# Reading a nanobody interface on a CLIP-associating protein

The surface this nanobody covers is mostly helical, with hydrophobic side chains lying among charged ones. It belongs to a CLIP-associating protein 1-like sequence from Hyalella azteca, possibly a single domain of that protein.

Target: MEEFIPLMLTTDTRKKITIGCDLLKYISDPANSIECDDIGRVIDGIVPWMQNSNFKVSTQGLEVMCALVERMKEDFRPYLSGVLPPTIDRLGV

Starting nanobody: DVQLVESGGGLVQPGGSLRLSCAASESIASIVRLAWYRQGPGEQRELVAVILESGDTGYADSVKGRFTISRDNAKNMVYLLMSNLRPEDTAVYYCNRNRGAPWGQGTQVTVSS

Backbone model:
Amino acid sequence: MEEFIPLMLTTDTRKKITIGCDLLKYISDPANSIECDDIGRVIDGIVPWMQNSNFKVSTQGLEVMCALVERMKEDFRPYLSGVLPPTIDRLGV
Amino acid sequence: DVQLVESGGGLVQPGGSLRLSCAASESIASIVRLAWYRQGPGEQRELVAVILESGDTGYADSVKGRFTISRDNAKNMVYLLMSNLRPEDTAVYYCNRNRGAPWGQGTQVTVSS
């Protein structure tokens, strides 16, 4: 999963959408490993995506985060405090 | 199960260039992510570059601006073009579709004068 961190640094809105689509496709396939030395860095990289002013990008970020929660289940619990405030703010938009 | 076979390694002088190849046993057109990793002597395996199905690319900071990953879906090939090579680029290079997949034998790159 750490290989996606460099991809998440893009400032190009069109690339954010295409990268987000492929990231969602990757996480959503149970045949793909989500193993990562520090999954917290990946989660932290998605948070700004959820906060993007572009609705397509922020919706993609939320979908990606939800897919990751589904894969990690209880292992996601330590990261909830960093994710819940941005997620709640996006739902209010 | 897609098998990936690395090739194109060798001995090169500092400042030189080399292109690594990764041949797939099946179509790569629908493979979401393909990446190059490397492992130097006594080091852990580290990410070098990644390419997505969309064509979007990412690089480790240590190789950014010097290395270029590409994919040729028609030939079922992934490439790593390495330029301005340094002794610290000496490693076994691996291509991979996900971290859970078996690693290939890799291809040795040695940068030495």

Numbering runs sequentially along each chain, with no antibody scheme applied. All structures and effects on binding are computed predictions, and they may be mistaken.

The target offers a hydrophobic patch at F4, L7 and I19, along with charged E3, D22 and K25 and aromatic Y26. At the start, the binder's CDR2 lays V50 and L52 on the patch. From CDR1, V32 rests against D22, K25 and Y26, and R33 forms a salt bridge with E3. CDR3 reaches Y26 through N98 and D37 through R99.

Each mutant is built on the best design so far, the current lead, and compared with it. Replacements always refer to the binder.

## 1. G58Y

What happens when a CDR2 glycine becomes tyrosine?

Result: G58Y is level with the starting design by the score and is not kept. G58 only grazes the target's P6 and L7, whereas the tyrosine packs against E3 and P6. The binder's R97 and N98 gain hydrogen bonds, but R33, L47 and V50 each lose a packing contact. Gains and losses may simply cancel.

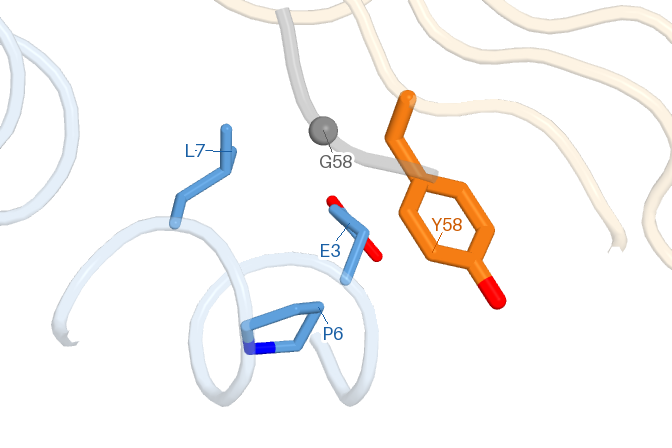
G58Y beside target E3, P6 and L7, with the old side chain gray, the new one orange and target residues blue. In every panel, a dashed line is a polar contact in that particular model; the text counts only contacts that most of the models share.

## 2. V50M

How does methionine compare with valine at CDR2 position 50?

Result: By the score, V50M is far inferior. Valine sits against the target's E3 and L7, and with methionine the complex cannot be modelled with confidence. Both are hydrophobic, so the longer chain probably fits poorly here.

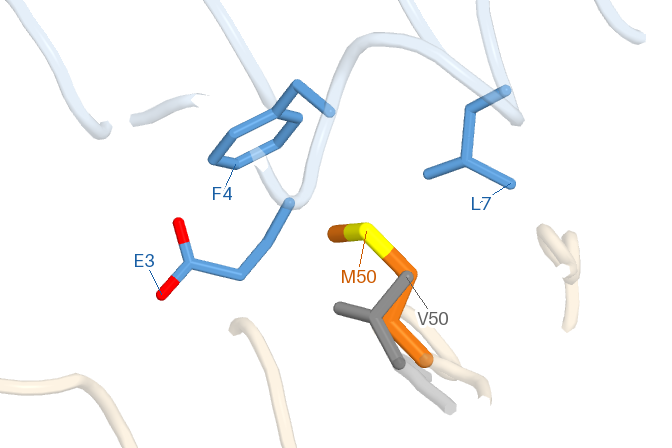
V50M with target E3, F4 and L7.

## 3. S54R

What does arginine do in place of a CDR2 serine?

Result: S54R is superior by the score and becomes the current lead. Serine hydrogen-bonds to the target's D22 through both side chain and backbone contacts. Arginine keeps the backbone bond, forms a salt bridge with D22 and packs along T18, C21 and D22. The binder's E53 also gains a backbone hydrogen bond to D22, although D56 now lies near that like charge. A long, positive side chain seems to suit this acidic spot.

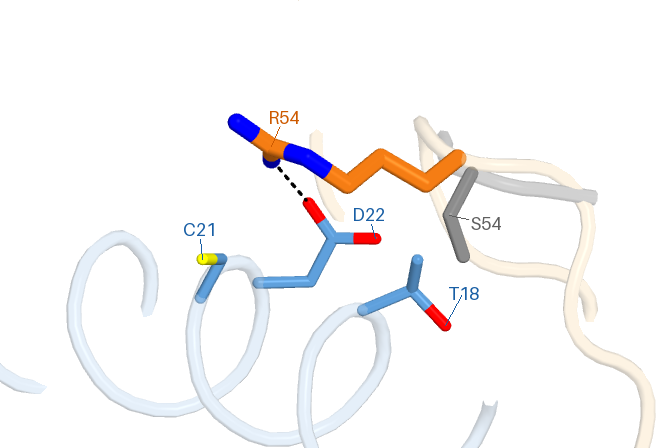
S54R with target T18, C21 and D22.

## 4. N98G

What follows from removing a CDR3 side chain?

Result: N98G proves inferior by the score. Asparagine leans on the target's Y26, while glycine makes no lasting contact. The lost packing may be the cost, and glycine could also loosen the loop.

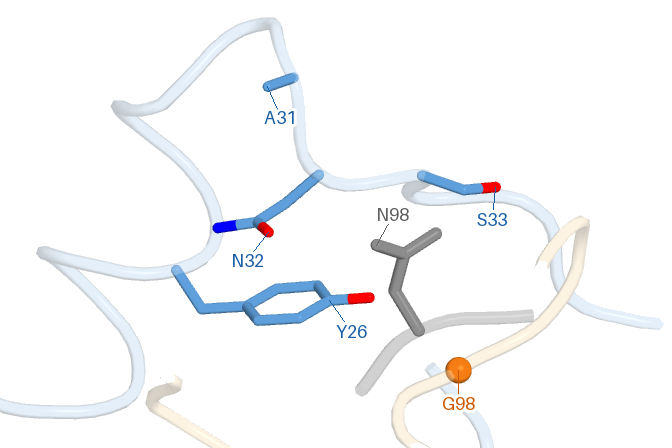
N98G with target Y26, A31, N32 and S33.

## 5. D56W

How does tryptophan fare at CDR2 position 56?

Result: The D56W mutant is far inferior by the score. Aspartate hydrogen-bonds to the target's T18 and packs on I19, despite the nearby negative charge of D22. Tryptophan removes that repulsion but yields no reliable binding arrangement. Its large ring may be too much for a place held by a small polar group.

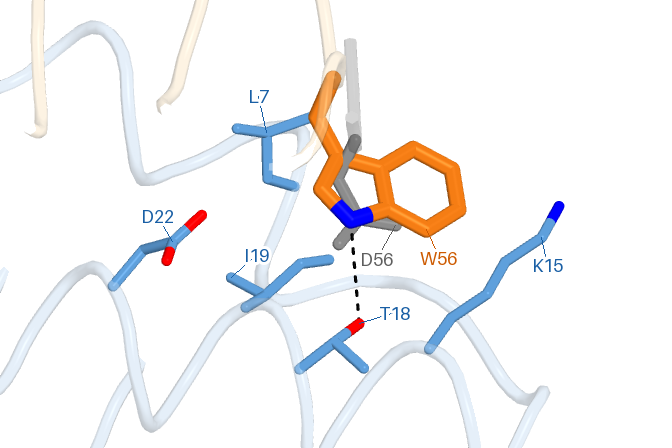
D56W with target L7, K15, T18, I19 and D22.

## 6. D56T

And what about threonine at the same position?

Result: D56T is inferior to the current lead by the score. Threonine touches the target's L7 and I19 but gives up the hydrogen bond to T18. The binder's E53 gains packing on K25, while R33, V50 and L52 lose contacts with E3, L7 and I19, respectively. Relief from charge repulsion apparently does not repay these losses.

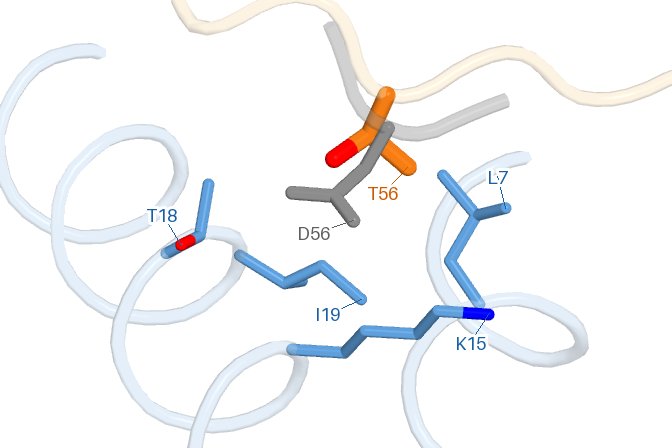
D56T with target L7, K15, T18 and I19.

## 7. S30Q+R54V

What comes of pairing a CDR1 glutamine with a CDR2 valine?

Result: The score places S30Q+R54V far below the current lead. S30 only brushes the target's K25, whereas R54 engages T18, C21 and D22, and the double mutant has no dependable predicted placement. Losing arginine's reach and charge is the likelier cause, but this pair cannot separate the two effects.

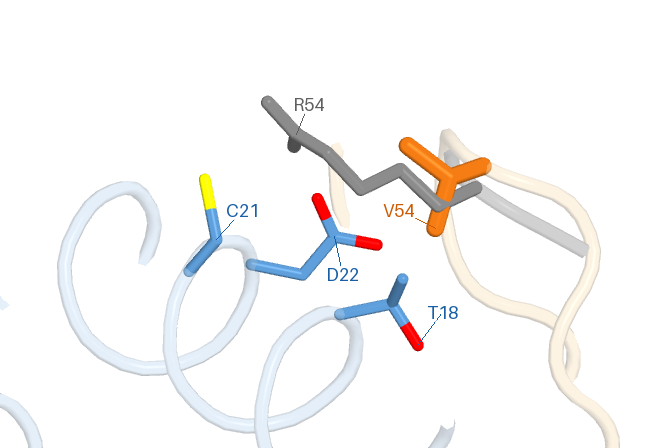
R54V with target T18, C21 and D22.

## 8. Y59R

Does a positive charge at CDR2 position 59 make a difference?

Result: Y59R ties with the current lead by the score, so tyrosine stays. Either side chain only skims the target's P6. With so little contact, even a marked change in chemistry seems to matter little.

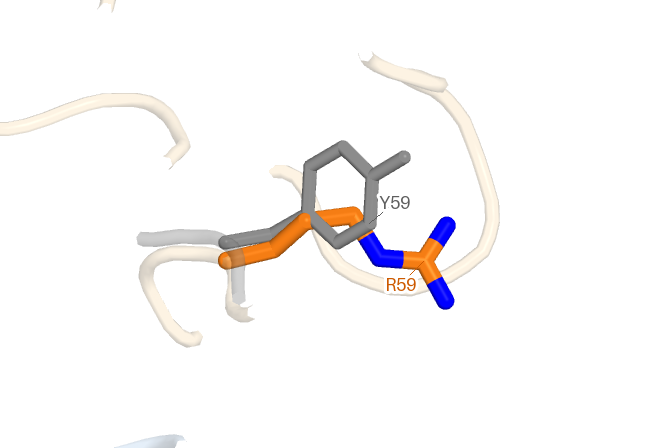
Close-up of Y59R, with no target residue near enough to be drawn.

## 9. E53Q+G58S

How do two neutral, polar replacements in CDR2 fare together?

Result: E53Q+G58S comes out inferior by the score. Glutamine keeps the backbone hydrogen bond to the target's D22 and avoids repelling it, but the salt bridge with K25 becomes a hydrogen bond. S58 adds packing on L7, while the binder's V50 loses L7 and N98 loses Y26. The missing charge pair may contribute, though neither replacement is tested alone here.

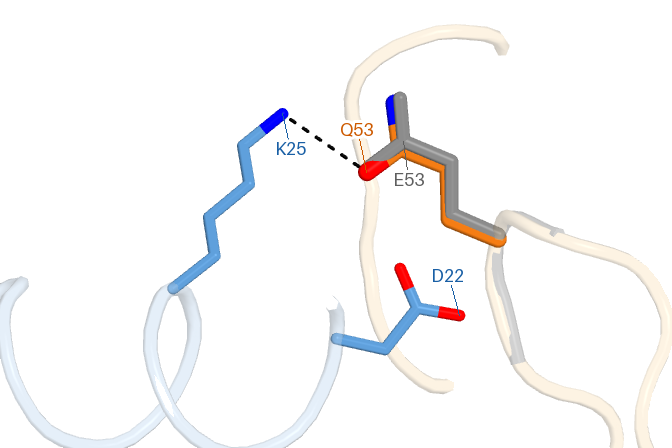
E53Q with target D22 and K25.

## 10. E53T

What happens when position 53 alone changes, this time to threonine?

Result: By the score, E53T is inferior. The backbone bond to the target's D22 survives, but the interaction with K25 disappears. Taken with the previous mutant, this suggests that pairing with K25 is worth more than escaping the like charge of D22.

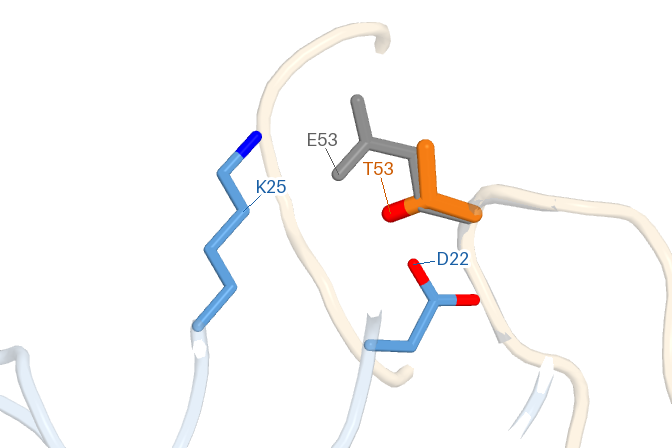
E53T with target D22 and K25.

## 11. G58Y

How does tyrosine at position 58 fare now that the binder carries R54?

Result: This time G58Y is superior by the score, and it joins S54R in the current lead. Where glycine hardly reaches the target, the ring packs on E3, P6 and also L7, which it missed in mutant 1. The binder's L47 shifts from E3 to E2, while R33 loses F4 and V50 loses L7. Fuller coverage by the ring may explain the gain, though the contacts do not show why the R54 background matters.

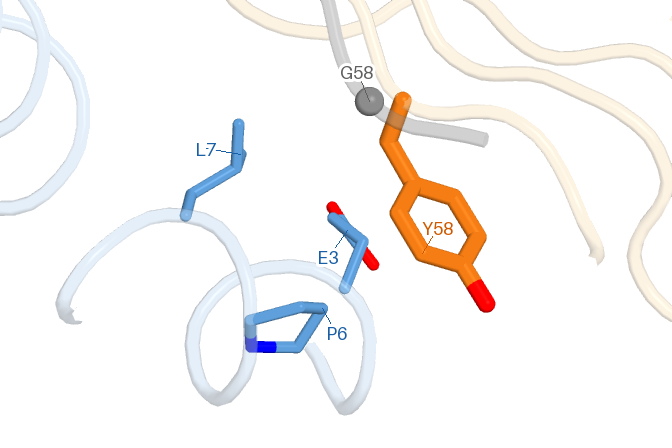
G58Y with target E3, P6 and L7.

## 12. L52N

What is the effect of exchanging a CDR2 leucine for a polar residue of similar size?

Result: L52N is far inferior by the score. In the current lead, leucine packs on the target's F4 and D22, whereas asparagine scarcely meets D22. The binder shifts, with V32 losing D22 and K25 and R33 losing its packing on E3. Leucine appears to be a hydrophobic anchor that also holds CDR1 in position.

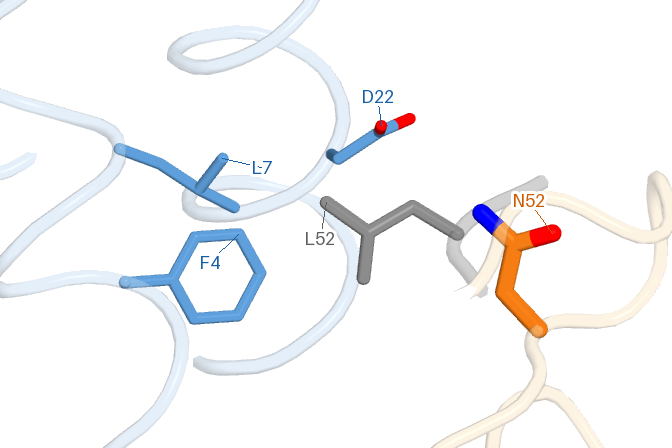
L52N with target F4, L7 and D22.

## 13. R54K

How does lysine compare with arginine at position 54?

Result: The score finds R54K equivalent, and arginine is retained. Lysine preserves the packing on the target's T18, C21 and D22 and the backbone hydrogen bond, but shows no salt bridge. That bridge therefore seems dispensable when a long, positive side chain covers the same surface.

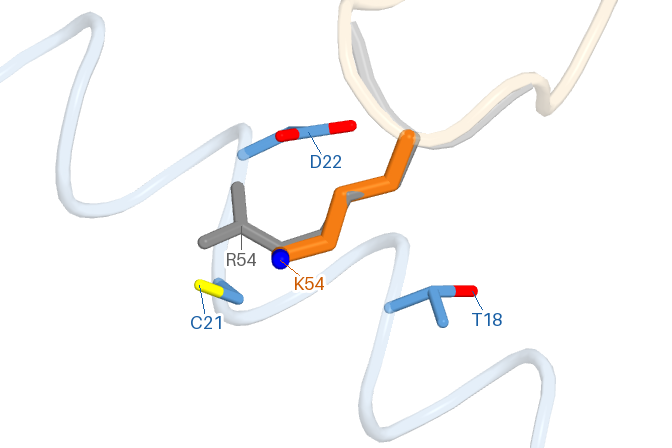
R54K with target T18, C21 and D22.

## 14. R33L+D56N

What happens when one charge is removed from CDR1 and another from CDR2?

Result: R33L+D56N is superior by the score, and both replacements enter the current lead. Leucine gives up arginine's salt bridge with the target's E3, keeps the packing on E3 and Y26, and adds F4. Asparagine holds on to T18 and I19, shedding both the repulsion from D22 and a salt bridge that D56 makes with K15 in the preceding lead.

In the binder's framework, Y37 now packs on and hydrogen-bonds to E3, and L47 returns from E2 to E3, while CDR2's Y58 loses E3. Better hydrophobic coverage and reduced repulsion are both plausible causes, and this mutant alone cannot distinguish them.

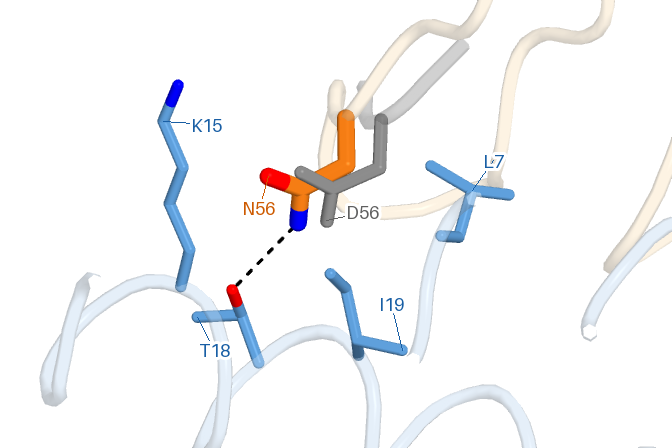
D56N with target L7, K15, T18 and I19.

## 15. N56D

What does restoring aspartate at position 56 do while L33 stays?

Result: N56D leaves the score essentially unchanged, and asparagine remains. Both residues hydrogen-bond to the target's T18 and pack on I19, so the renewed like charge near D22 seems to cost little. This points to R33L as the main source of the previous gain, perhaps because leucine suits the space beside aromatic F4 and Y26.

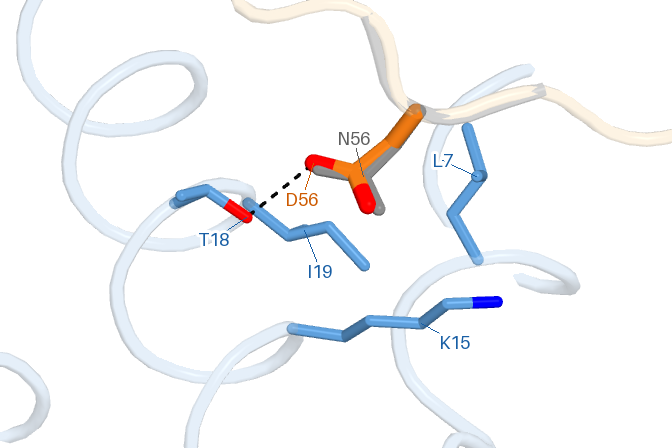
N56D with target L7, K15, T18 and I19.

## 16. R54K

How does lysine at position 54 fare alongside L33 and N56?

Result: Once more, R54K is on a par with the current lead by the score, which keeps arginine. The packing on the target's T18, C21 and D22 and the backbone bond persist without the salt bridge. The two basic residues look interchangeable in both backgrounds.

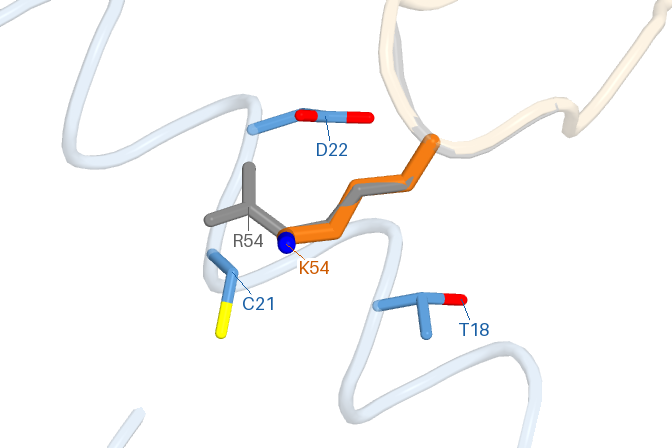
R54K with target T18, C21 and D22.

## 17. L52Y

What does an aromatic ring do at position 52?

Result: By the score, L52Y is far inferior. Leucine here nestles among the target's F4, L7, I19 and D22, and tyrosine gives no trustworthy model of the complex. The ring is probably too bulky. Together with L52N, this suggests that the site selects for both size and hydrophobicity.

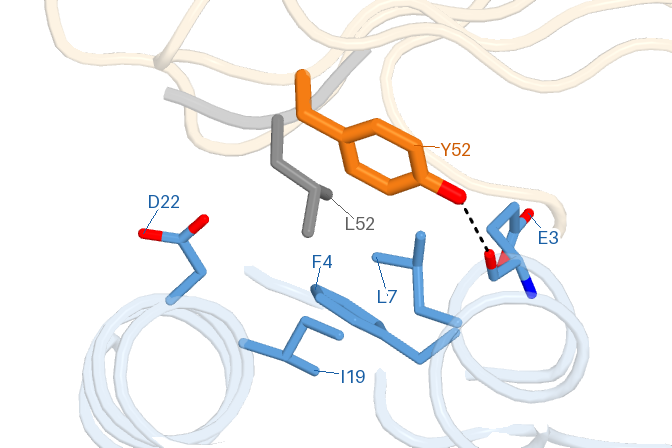
L52Y with target E3, F4, L7, I19 and D22.

## What this target wants from a binder

The best design overall is mutant 14, carrying R33L+S54R+D56N+G58Y. It is far superior to the start by the score, and its interface is predicted with confidence.

Final nanobody: DVQLVESGGGLVQPGGSLRLSCAASESIASIVLLAWYRQGPGEQRELVAVILERGNTYYADSVKGRFTISRDNAKNMVYLLMSNLRPEDTAVYYCNRNRGAPWGQGTQVTVSS

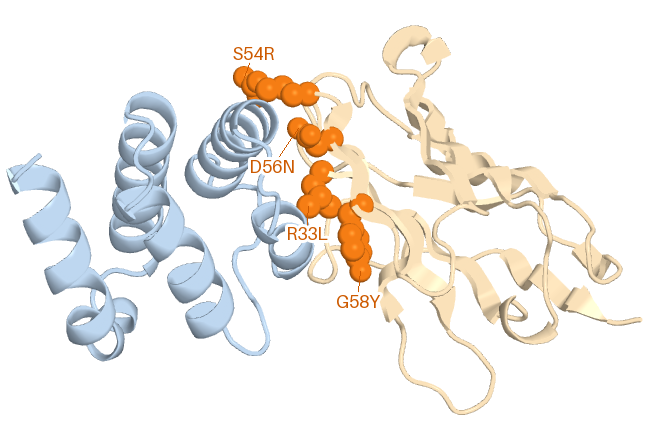
The whole final complex, with the target pale blue, the binder pale orange and side chains that differ from the start as orange spheres.

The predictions favor compact hydrophobic side chains at the center. The binder's L52 meets the target's F4, L7 and I19, V50 meets E3 and L7, and L33 meets E3, F4 and Y26. At the edge, tyrosine at binder position 58 covers P6 and L7, although its benefit appears only with R54 present.

Around this center, the predictions favor glutamate at binder position 53 for the target's K25, and arginine or lysine at 54 to lie along T18, C21 and D22. Position 56 suits asparagine or aspartate, either of which hydrogen-bonds to T18. In CDR3, N98 is worth keeping against Y26. The binder's V32, Y37, L47, R97 and R99 also make contacts but are never varied, while position 59 accepts tyrosine or arginine.

The replacements to avoid, by these predictions, add bulk at binder positions 50, 52 or 56, make 52 polar, or give up the contacts with the target's K25, T18 or Y26. Salt bridges are best judged one at a time: the binder's E53 appears to need its partner, while position 33 is predicted to do better with hydrophobic packing.